The target was a STAS domain-containing protein.

Target sequence: MEIPTIRMRLLAEAPSRLWMAAGGTLGVTTQRQLRQWLHDHAEDGYRKFFLDLRELRCADGALAGELCALFPRIADARFHLIGAPDRIRDCVIGDERFTLHTAPDTAWWQWAHGS

Starting nanobody, numbered sequentially along the chain: QVQLQESGGGLVQAGGSLRLSCTYSGQGFIVLGVGWFRQAPGKERETVATIIIADGSTQYADAVKGRFTISRDNAKDTVYLEMNSLKPEDTAVYYCASLSETGNILSGINWGQGTQVTVSS

This is the structural model for those sequences.
Amino acid sequence: MEIPTIRMRLLAEAPSRLWMAAGGTLGVTTQRQLRQWLHDHAEDGYRKFFLDLRELRCADGALAGELCALFPRIADARFHLIGAPDRIRDCVIGDERFTLHTAPDTAWWQWAHGS
Amino acid sequence: QVQLQESGGGLVQAGGSLRLSCTYSGQGFIVLGVGWFRQAPGKERETVATIIIADGSTQYADAVKGRFTISRDNAKDTVYLEMNSLKPEDTAVYYCASLSETGNILSGINWGQGTQVTVSS
């Protein structure tokens, strides 16, 4: 049994917004690592999160309640998810803070115009 | 790393026109999108216009709709901003920025150094 690992790379930032790529596998430990990363940056004042999740997978052992709790519960925060895994997408459907993208070029519109 | 170079800025009378160019370079990169941004003294940087390189789709700030046109020349790796009916309020440093990736790995957003546009009354 392989132990899940996660990679997180901050690729761009501007006042109160950031663009990060995450890859690897979300299991019990790694989903807490991603959650902590997001909460720490929200505590630092970031409010617009552009997250490239195309190389991220959810392990069988990933806990559904913890996947749905990944994102800071801040009313004025906005999350742009690029290629989110189905289990994450299912958690955020109907939540107005989230915009789902299949490709990074559509998120570029929101990075540029949604300030 | 993608590098961007703006050119074409200058001094122009109100009602006049200018064309800005943004040339991007780098090995192994695919540029997905380019935008023009501007910053006037004492103001925050604001978006002017954006383009998606693959299909040519564009979006404009309300303040420039009908006056400015963003376009691309993929053979020259260049994006243009054609600015018509210029107003003193358009005076700013204009920057281009690009979104790029290498082999499906997003490499980030890169900024040019800026070109000054001054519109006199």
């Amino acid at each position: 049994m392989e132990i899940p690992t996660i990679r997180m790379r901050l690729l761009a930032e501007a006042p109160s917004r950031l663009w990060m790529a995450a890859g690897g596998t979300l299991g019990v430990t790694t989903q807490r690592q991603l959650r902590q990363w997001l909460h720490d940056h929200a505590e630092d004042g970031y409010r617009k999160f552009f997250l490239d999740l195309r190389e991220l997978r959810c392990a069988d052992g990933a806990l559904a309640g913890e996947l749905c709790a990944l994102f800071p519960r801040i009313a004025d925060a906005r999350f742009h998810l690029i290629g989110a895994p189905d289990r994450i997408r299912d958690c955020v459907i109907g939540d107005e803070r989230f915009t789902l993208h299949t490709a990074p070029d559509t998120a570029w519109w929101q990075w540029a115009h949604g300030s | 790393q993608v590098q961007l170079q703006e050119s074409g800025g200058g001094l122009v009378q109100a009602g006049g026109s200018l064309r800005l160019s943004c040339t991007y370079s780098g090995q192994g990169f695919i540029v997905l999108g380019v935008g023009w941004f501007r910053q006037a003294p004492g103001k925050e940087r604001e978006t002017v216009a954006t383009i998606i390189i693959a299909d040519g789709s564009t979006q404009y700030a309300d303040a420039v709709k009908g006056r400015f046109t963003i376009s691309r020349d993929n053979a020259k790796d260049t994006v243009y901003l054609e600015m018509n009916s210029l107003k003193p309020e358009d005076t700013a440093v204009y920057y281009c920025a690009s979104l790029s990736e290498t082999g499906n790995i997003l490499s980030g957003i890169n900024w040019g150094q800026g070109t000054q546009v001054t519109v006199s009354s």

All structures and effects on binding reported here were computed predictions, and none was measured at the bench.

In the first step, the binder with p.Ala54Arg, p.Thr102Arg and p.Ile105Arg ranked far better than the starting design and became the baseline. In CDR2, Arg54 formed a salt bridge with target Asp105, where alanine had made no lasting contact. In CDR3, Arg105 replaced an isoleucine that only grazed the target, and formed a salt bridge with target Glu55 despite lying near the like-charged target Arg9. Arg102 made no lasting contact. Pairing with acidic residues probably helped, although no single mutation could be credited.

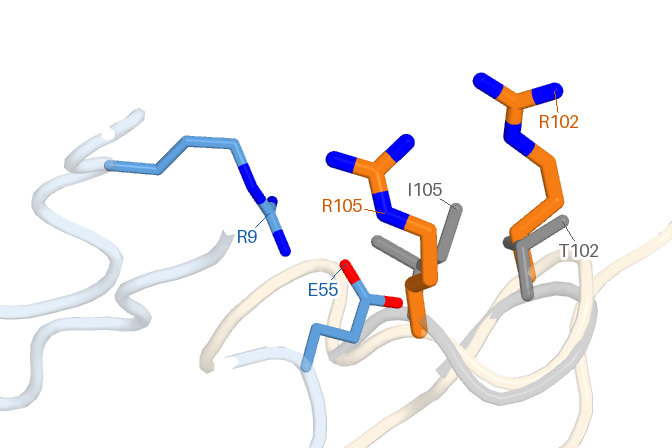
p.Ile105Arg and p.Thr102Arg are shown with target Arg9 and Glu55, with old side chains gray, new ones orange and target residues blue. The close-ups each come from a single predicted structure, whose polar contacts are dashed; the text counts only contacts that most of the models share.

Adding p.Leu32Phe, p.Gly33Ser and p.Gly108Ser gave a design that scored far below the baseline. No reliable complex was predicted. Leu32 in CDR1 had rested on target Pro104, while Gly33 and Gly108 had brushed target Trp108 and Leu11, respectively. These sites may have lacked room for larger residues.

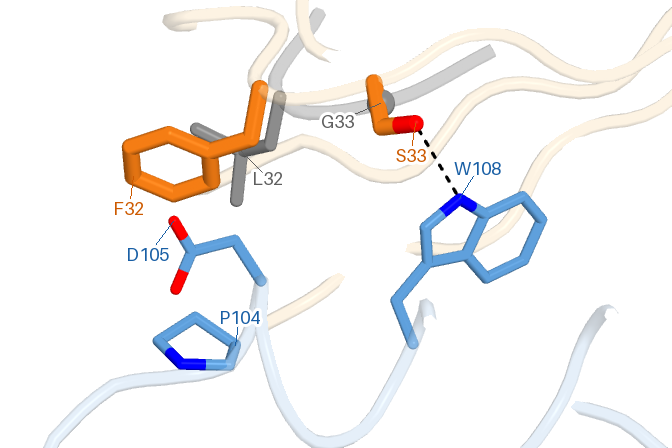
p.Leu32Phe and p.Gly33Ser are shown with target Pro104, Asp105 and Trp108.

The combination of p.Thr50Leu, p.Leu106Glu and p.Ile109Tyr ranked far worse, and its placement was uncertain. Binder Leu106 had lain against target Leu11, Trp19, Asp52 and Pro104, a largely nonpolar site where glutamate would be costly to bury and could repel the aspartate. Binder Thr50 and Ile109 had both packed against target Trp108.

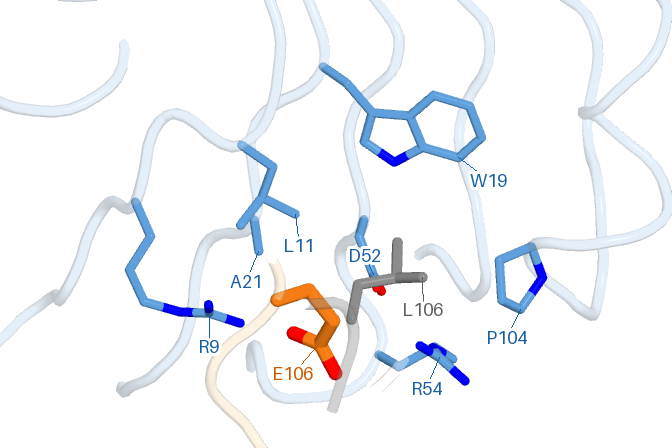
p.Leu106Glu is overlaid on the earlier pose with target Arg9, Leu11, Trp19, Asp52 and Pro104.

With p.Ser98Arg, p.Leu99Pro and p.Leu106Phe, the nanobody was expected to be a much weaker binder. It had no dependable pose. Leu99 in CDR3 had packed against target Trp19, Pro104 and Trp108, and proline probably could not reproduce that fit. The bulkier Arg98 and Phe106 may also have crowded the surface.

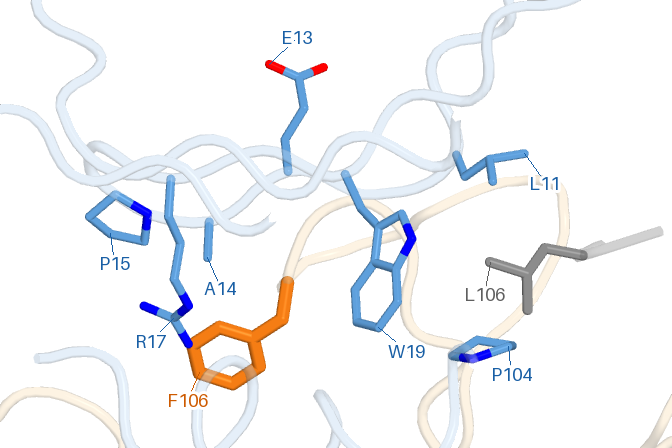
p.Leu106Phe is overlaid on the earlier pose with target residues including Leu11, Trp19 and Pro104.

The step combining p.Gly35Asn, p.Ile51Val and p.Arg105Thr scored far below the baseline. Binder Thr105 only grazed target Glu55, so the salt bridge disappeared, and Val51 lost a faint contact with target Trp108. Asn35 packed against that tryptophan, but the backbone hydrogen bonds from binder Val34 to target Trp108 and from binder Leu106 to target Arg9 were lost. A new hydrogen bond between binder Ser107 and target Asp52 evidently did not compensate.

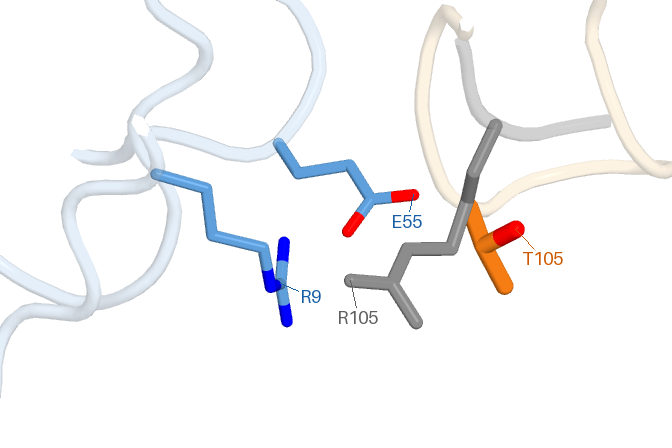
p.Arg105Thr is shown with target Arg9 and Glu55.

A variant carrying p.Ile51Val, p.Leu99Met and p.Ile109Pro ranked far worse and could not be placed with confidence. Ile109 in CDR3 had contacted target Ala12, Trp108 and Trp111. Proline may have distorted the loop there, while flexible methionine may have filled the Leu99 site less well.

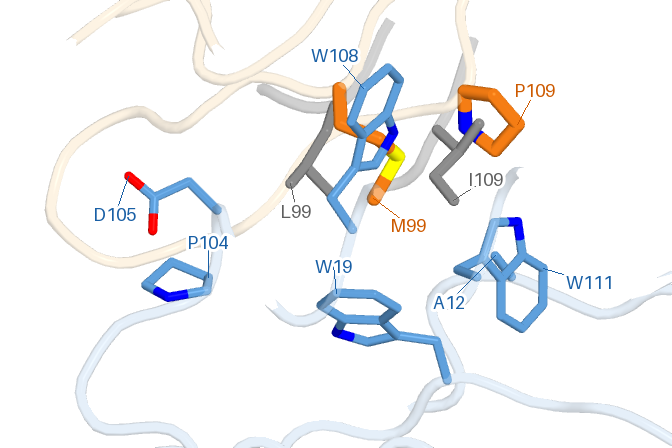
p.Leu99Met and p.Ile109Pro are shown with target Ala12, Trp19, Pro104, Trp108 and Trp111.

Introducing p.Gly33Ala, p.Ile52Phe and p.Ser100Ala was expected to give a much weaker binder. Ala33 and Phe52 both gained packing against target Trp108, and Ala100, like the serine, made no lasting contact. However, binder Val34 lost its backbone hydrogen bond to that tryptophan, and binder Arg105 came near target Arg7. The added bulk may have disturbed the fit.

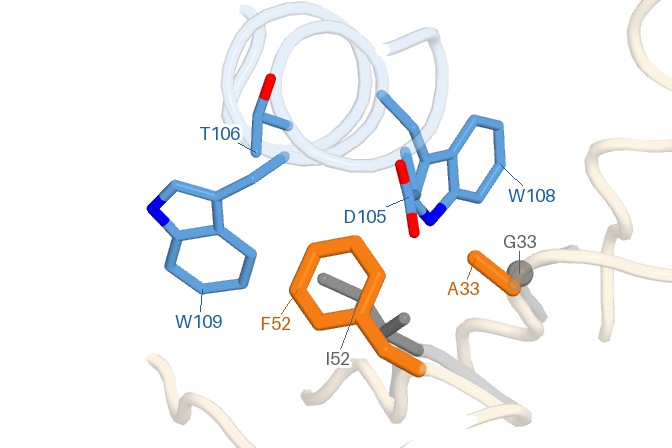
p.Ile52Phe and p.Gly33Ala are shown with target Asp105, Thr106, Trp108 and Trp109.

The CDR3 mutations p.Ser100Ala, p.Asn104His and p.Ser107Thr together scored above the baseline and were carried forward. Ala100 stayed clear of the target, His104 brushed target Arg54 as asparagine had, and Thr107 gained a light touch on target Leu11. These small differences did not explain the gain. The result did suggest that Ala100 had not caused the preceding loss.

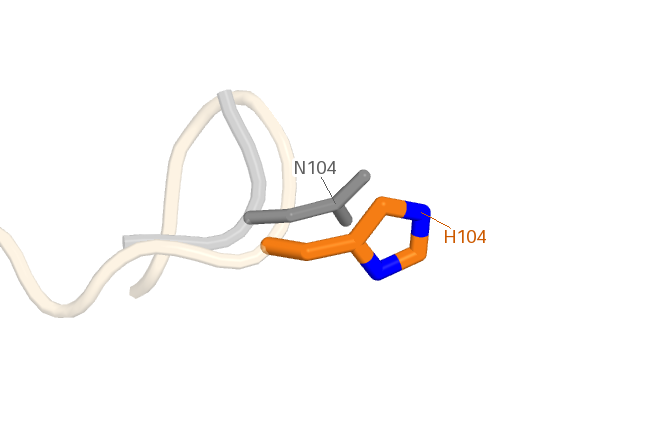
p.Asn104His is shown, with no target residue close enough to be drawn.

Against this new baseline, p.Leu32Phe, p.Gly35Ala and p.Thr50Ile ranked far worse. Phe32 reached target Asp105 as well as Pro104, and Ala35 packed on target Trp108. In CDR2, Ile50 lay against target Trp109, Ala112 and His113, but lacked the hydroxyl with which threonine had hydrogen-bonded to His113. The wider packing may not have repaid the loss of that bond.

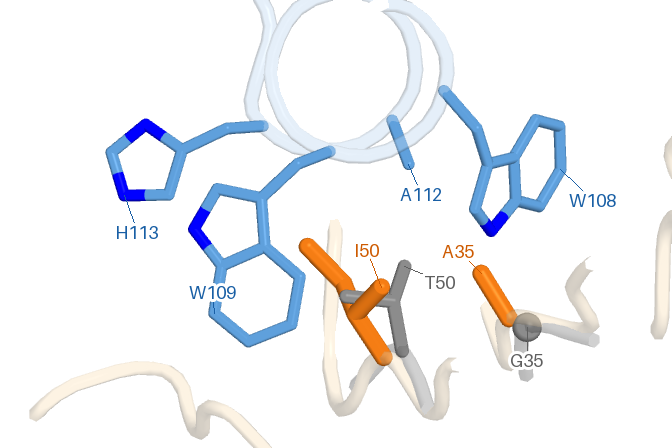
p.Thr50Ile and p.Gly35Ala are shown with target Trp108, Trp109, Ala112 and His113.

The design with p.Arg54Lys, p.Leu106His and p.Ile109Val was expected to be a much weaker binder, and no reliable pose emerged. Binder Arg54 only grazed target Asp105 in this baseline, and lysine kept its charge. A more polar ring at binder position 106 and a shorter side chain at 109, both in hydrophobic sites, were therefore the likelier causes.

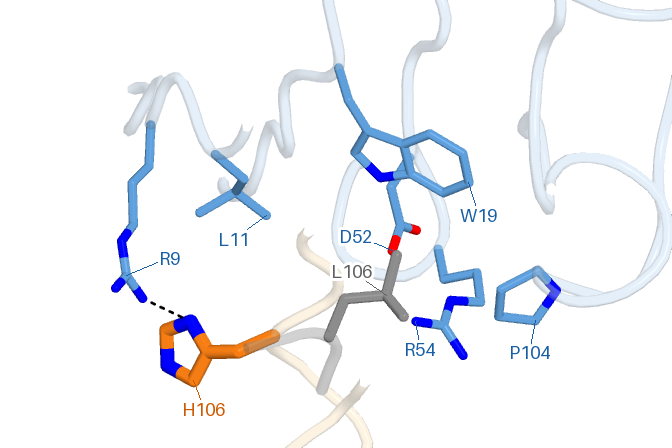
p.Leu106His is shown with target Arg9, Leu11, Trp19, Asp52, Arg54 and Pro104.

Together, p.Leu32Val, p.Thr50Leu and p.Ala97Val scored far below the baseline. Val32 contacted target Asp105 instead of Pro104, and Val97 packed on target Trp108. Like isoleucine, Leu50 gained packing but gave up the hydrogen bond to target His113, which bonded to binder Gln59 instead. Binder Leu106 also lost its backbone bond to target Arg9, suggesting that CDR3 had shifted.

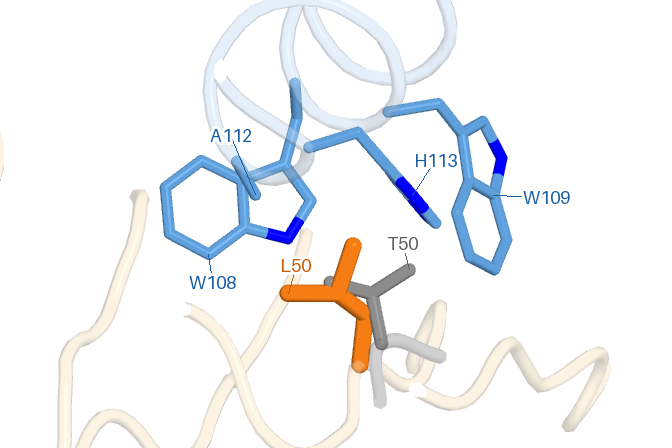
p.Thr50Leu is shown with target Trp108, Trp109, Ala112 and His113.

The step with p.Ile51Leu, p.Glu101Asp and p.Arg105Gly ranked far worse. Leu51 still brushed target Trp108, and Asp101 preserved the salt bridge to target Arg54. Gly105, however, lost both the packing and the salt bridge with target Glu55. This was the most plausible cause, even though binder His104 now lay against that glutamate.

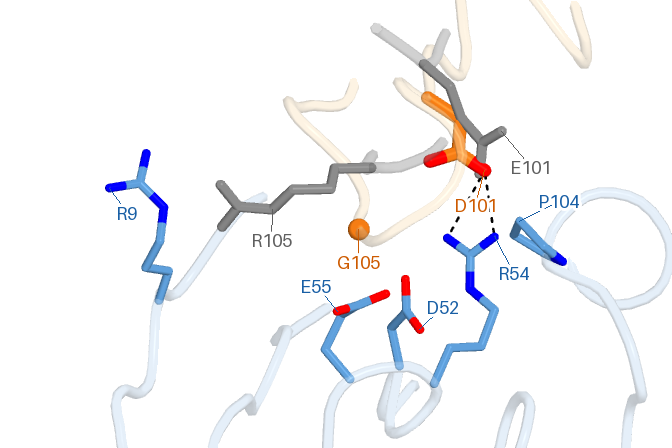
p.Arg105Gly and p.Glu101Asp are shown with target Arg9, Asp52, Arg54 and Glu55.

In CDR2, p.Thr50Tyr, p.Ile51Val and p.Gln59Phe were expected to make a much weaker binder. The complex could not be modelled confidently. Binder Thr50 and Gln59 had both met target His113, with Gln59 also resting on target Trp109. Aromatic rings were possibly too large for this partly polar patch.

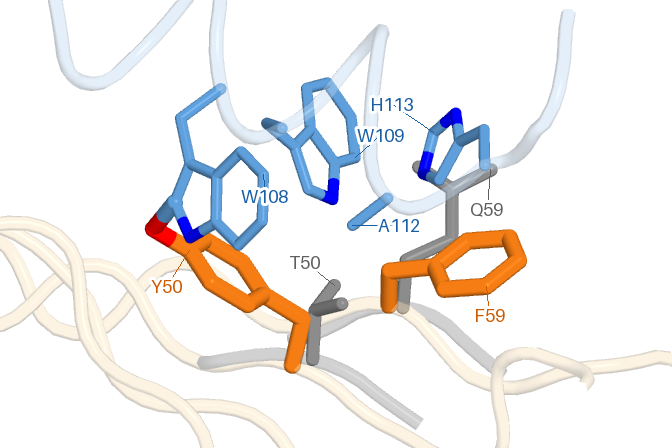
p.Thr50Tyr and p.Gln59Phe are shown with target Trp108, Trp109, Ala112 and His113.

The set p.Gly35Asn, p.Leu99Met and p.Leu106Phe scored far below the baseline and yielded no dependable pose. It altered both binder leucines that had packed on target Trp19 and Pro104, and enlarged a glycine beside target Trp108. Since the leucine replacements were nonpolar, shape seemed to matter as well as hydrophobicity.

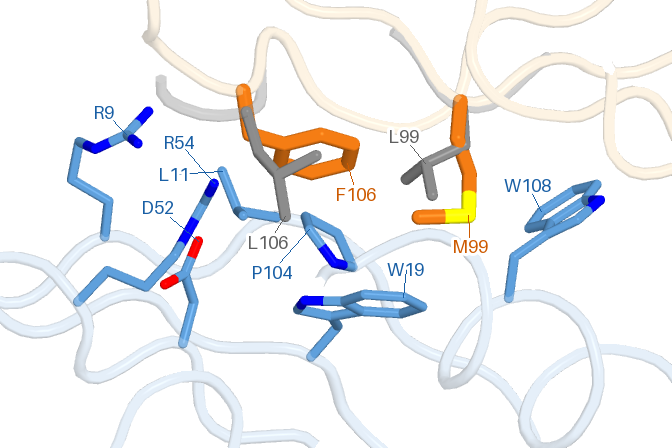
p.Leu106Phe and p.Leu99Met are overlaid on the earlier pose with target Leu11, Trp19, Pro104 and Trp108.

A design bearing p.Arg54Asn, p.Leu99Phe and p.Leu106Asp ranked far worse, with its position on the target unresolved. Asn54 removed a positive charge near target Asp105, and Phe99 may have overfilled the site by target Trp19 and Trp108. Binder Asp106, like glutamate earlier, would have put an acid into a mostly nonpolar site beside target Asp52.

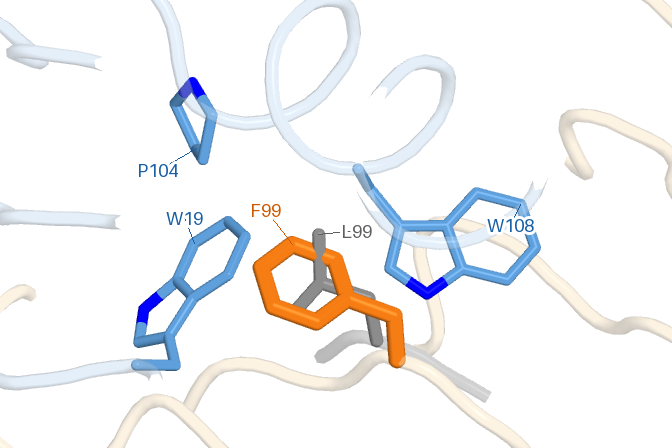
p.Leu99Phe is shown with target Trp19, Pro104 and Trp108.

With p.Ser57Thr, p.Arg105Ile and p.Thr107Ser, the nanobody scored below the baseline. Thr57 lost the packing that serine had made on target Trp109, and the two reversions to starting residues removed the salt bridge to target Glu55 and the light contact with target Leu11. As with threonine and glycine, isoleucine at binder position 105 could not pair with the glutamate, which probably contributed.

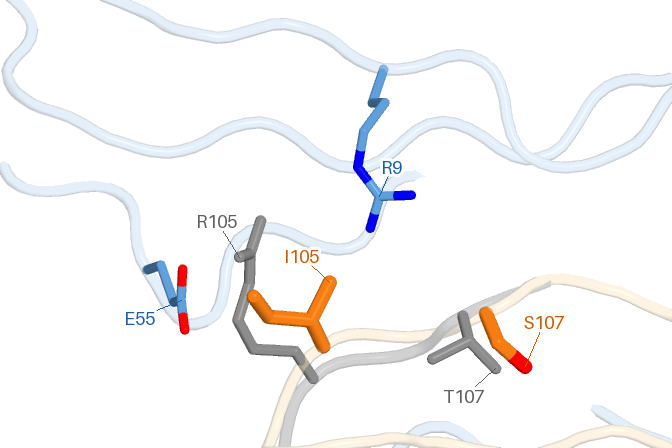
p.Arg105Ile and p.Thr107Ser are shown with target Arg9 and Glu55.

The mutations p.Gln59Tyr, p.Leu99Phe and p.Glu101Asn ranked far worse and left the pose uncertain. Neutral Asn101 could not maintain the salt bridge to target Arg54. Binder Tyr59 and Phe99 again put rings where smaller side chains had met the target's tryptophans, so crowding may have added to the loss.

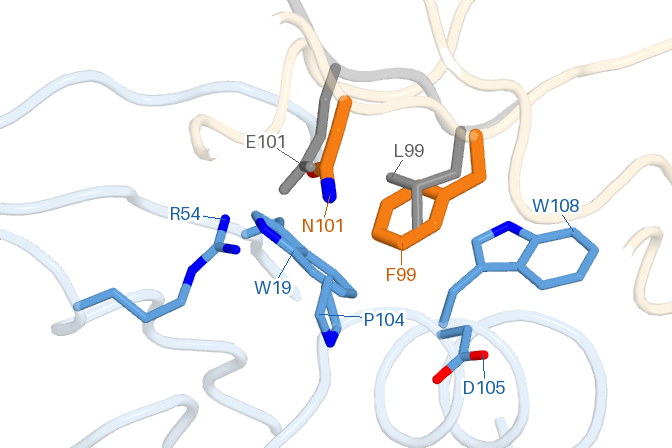
p.Leu99Phe and p.Glu101Asn are shown with target Trp19, Arg54, Pro104 and Trp108.

The best design carried p.Ala54Arg, p.Ser100Ala, p.Thr102Arg, p.Asn104His, p.Ile105Arg and p.Ser107Thr. It ranked far better than the starting nanobody, and its interface was predicted with confidence.

Final sequence: QVQLQESGGGLVQAGGSLRLSCTYSGQGFIVLGVGWFRQAPGKERETVATIIIRDGSTQYADAVKGRFTISRDNAKDTVYLEMNSLKPEDTAVYYCASLAERGHRLTGINWGQGTQVTVSS

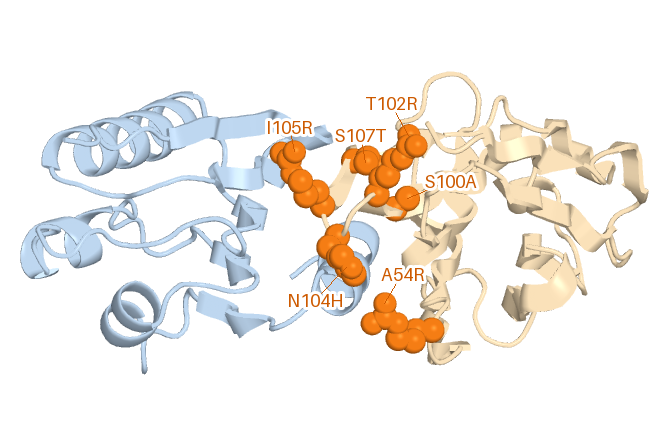
The final complex is shown with the target pale blue, the binder pale orange and side chains differing from the start as orange spheres.

Although every step changed several residues at once, the predictions favored a consistent pattern. Aliphatic side chains at binder Leu99, Leu106 and Ile109 covered the hydrophobic surface formed by target Leu11, Ala12, Trp19, Pro104, Trp108 and Trp111, and every variant replacing any of them lacked a reliable pose. Binder Leu32 rested on target Pro104. Framework Phe37 and Thr47, with CDR2 Ile52, Ser57 and Gln59, lay along the target helix from Asp105 to His113, where the small hydroxyl side chain of binder Thr50 bonded to the histidine.

Around this core, the predictions favored complementary charges: arginine at binder position 105 for target Glu55, an acid at 101 for target Arg54 and, less certainly, arginine at 54 near target Asp105. They disfavored rings or acids at binder position 106, proline in the CDR3 contact sites, larger nonpolar residues at 50, aromatics at 32, 52, 59 or 99, and enlargement of Gly33 or Gly35. Added packing on target Trp108 repeatedly accompanied a worse rank, so the predictions favored keeping the existing close fit and its hydrogen bonds.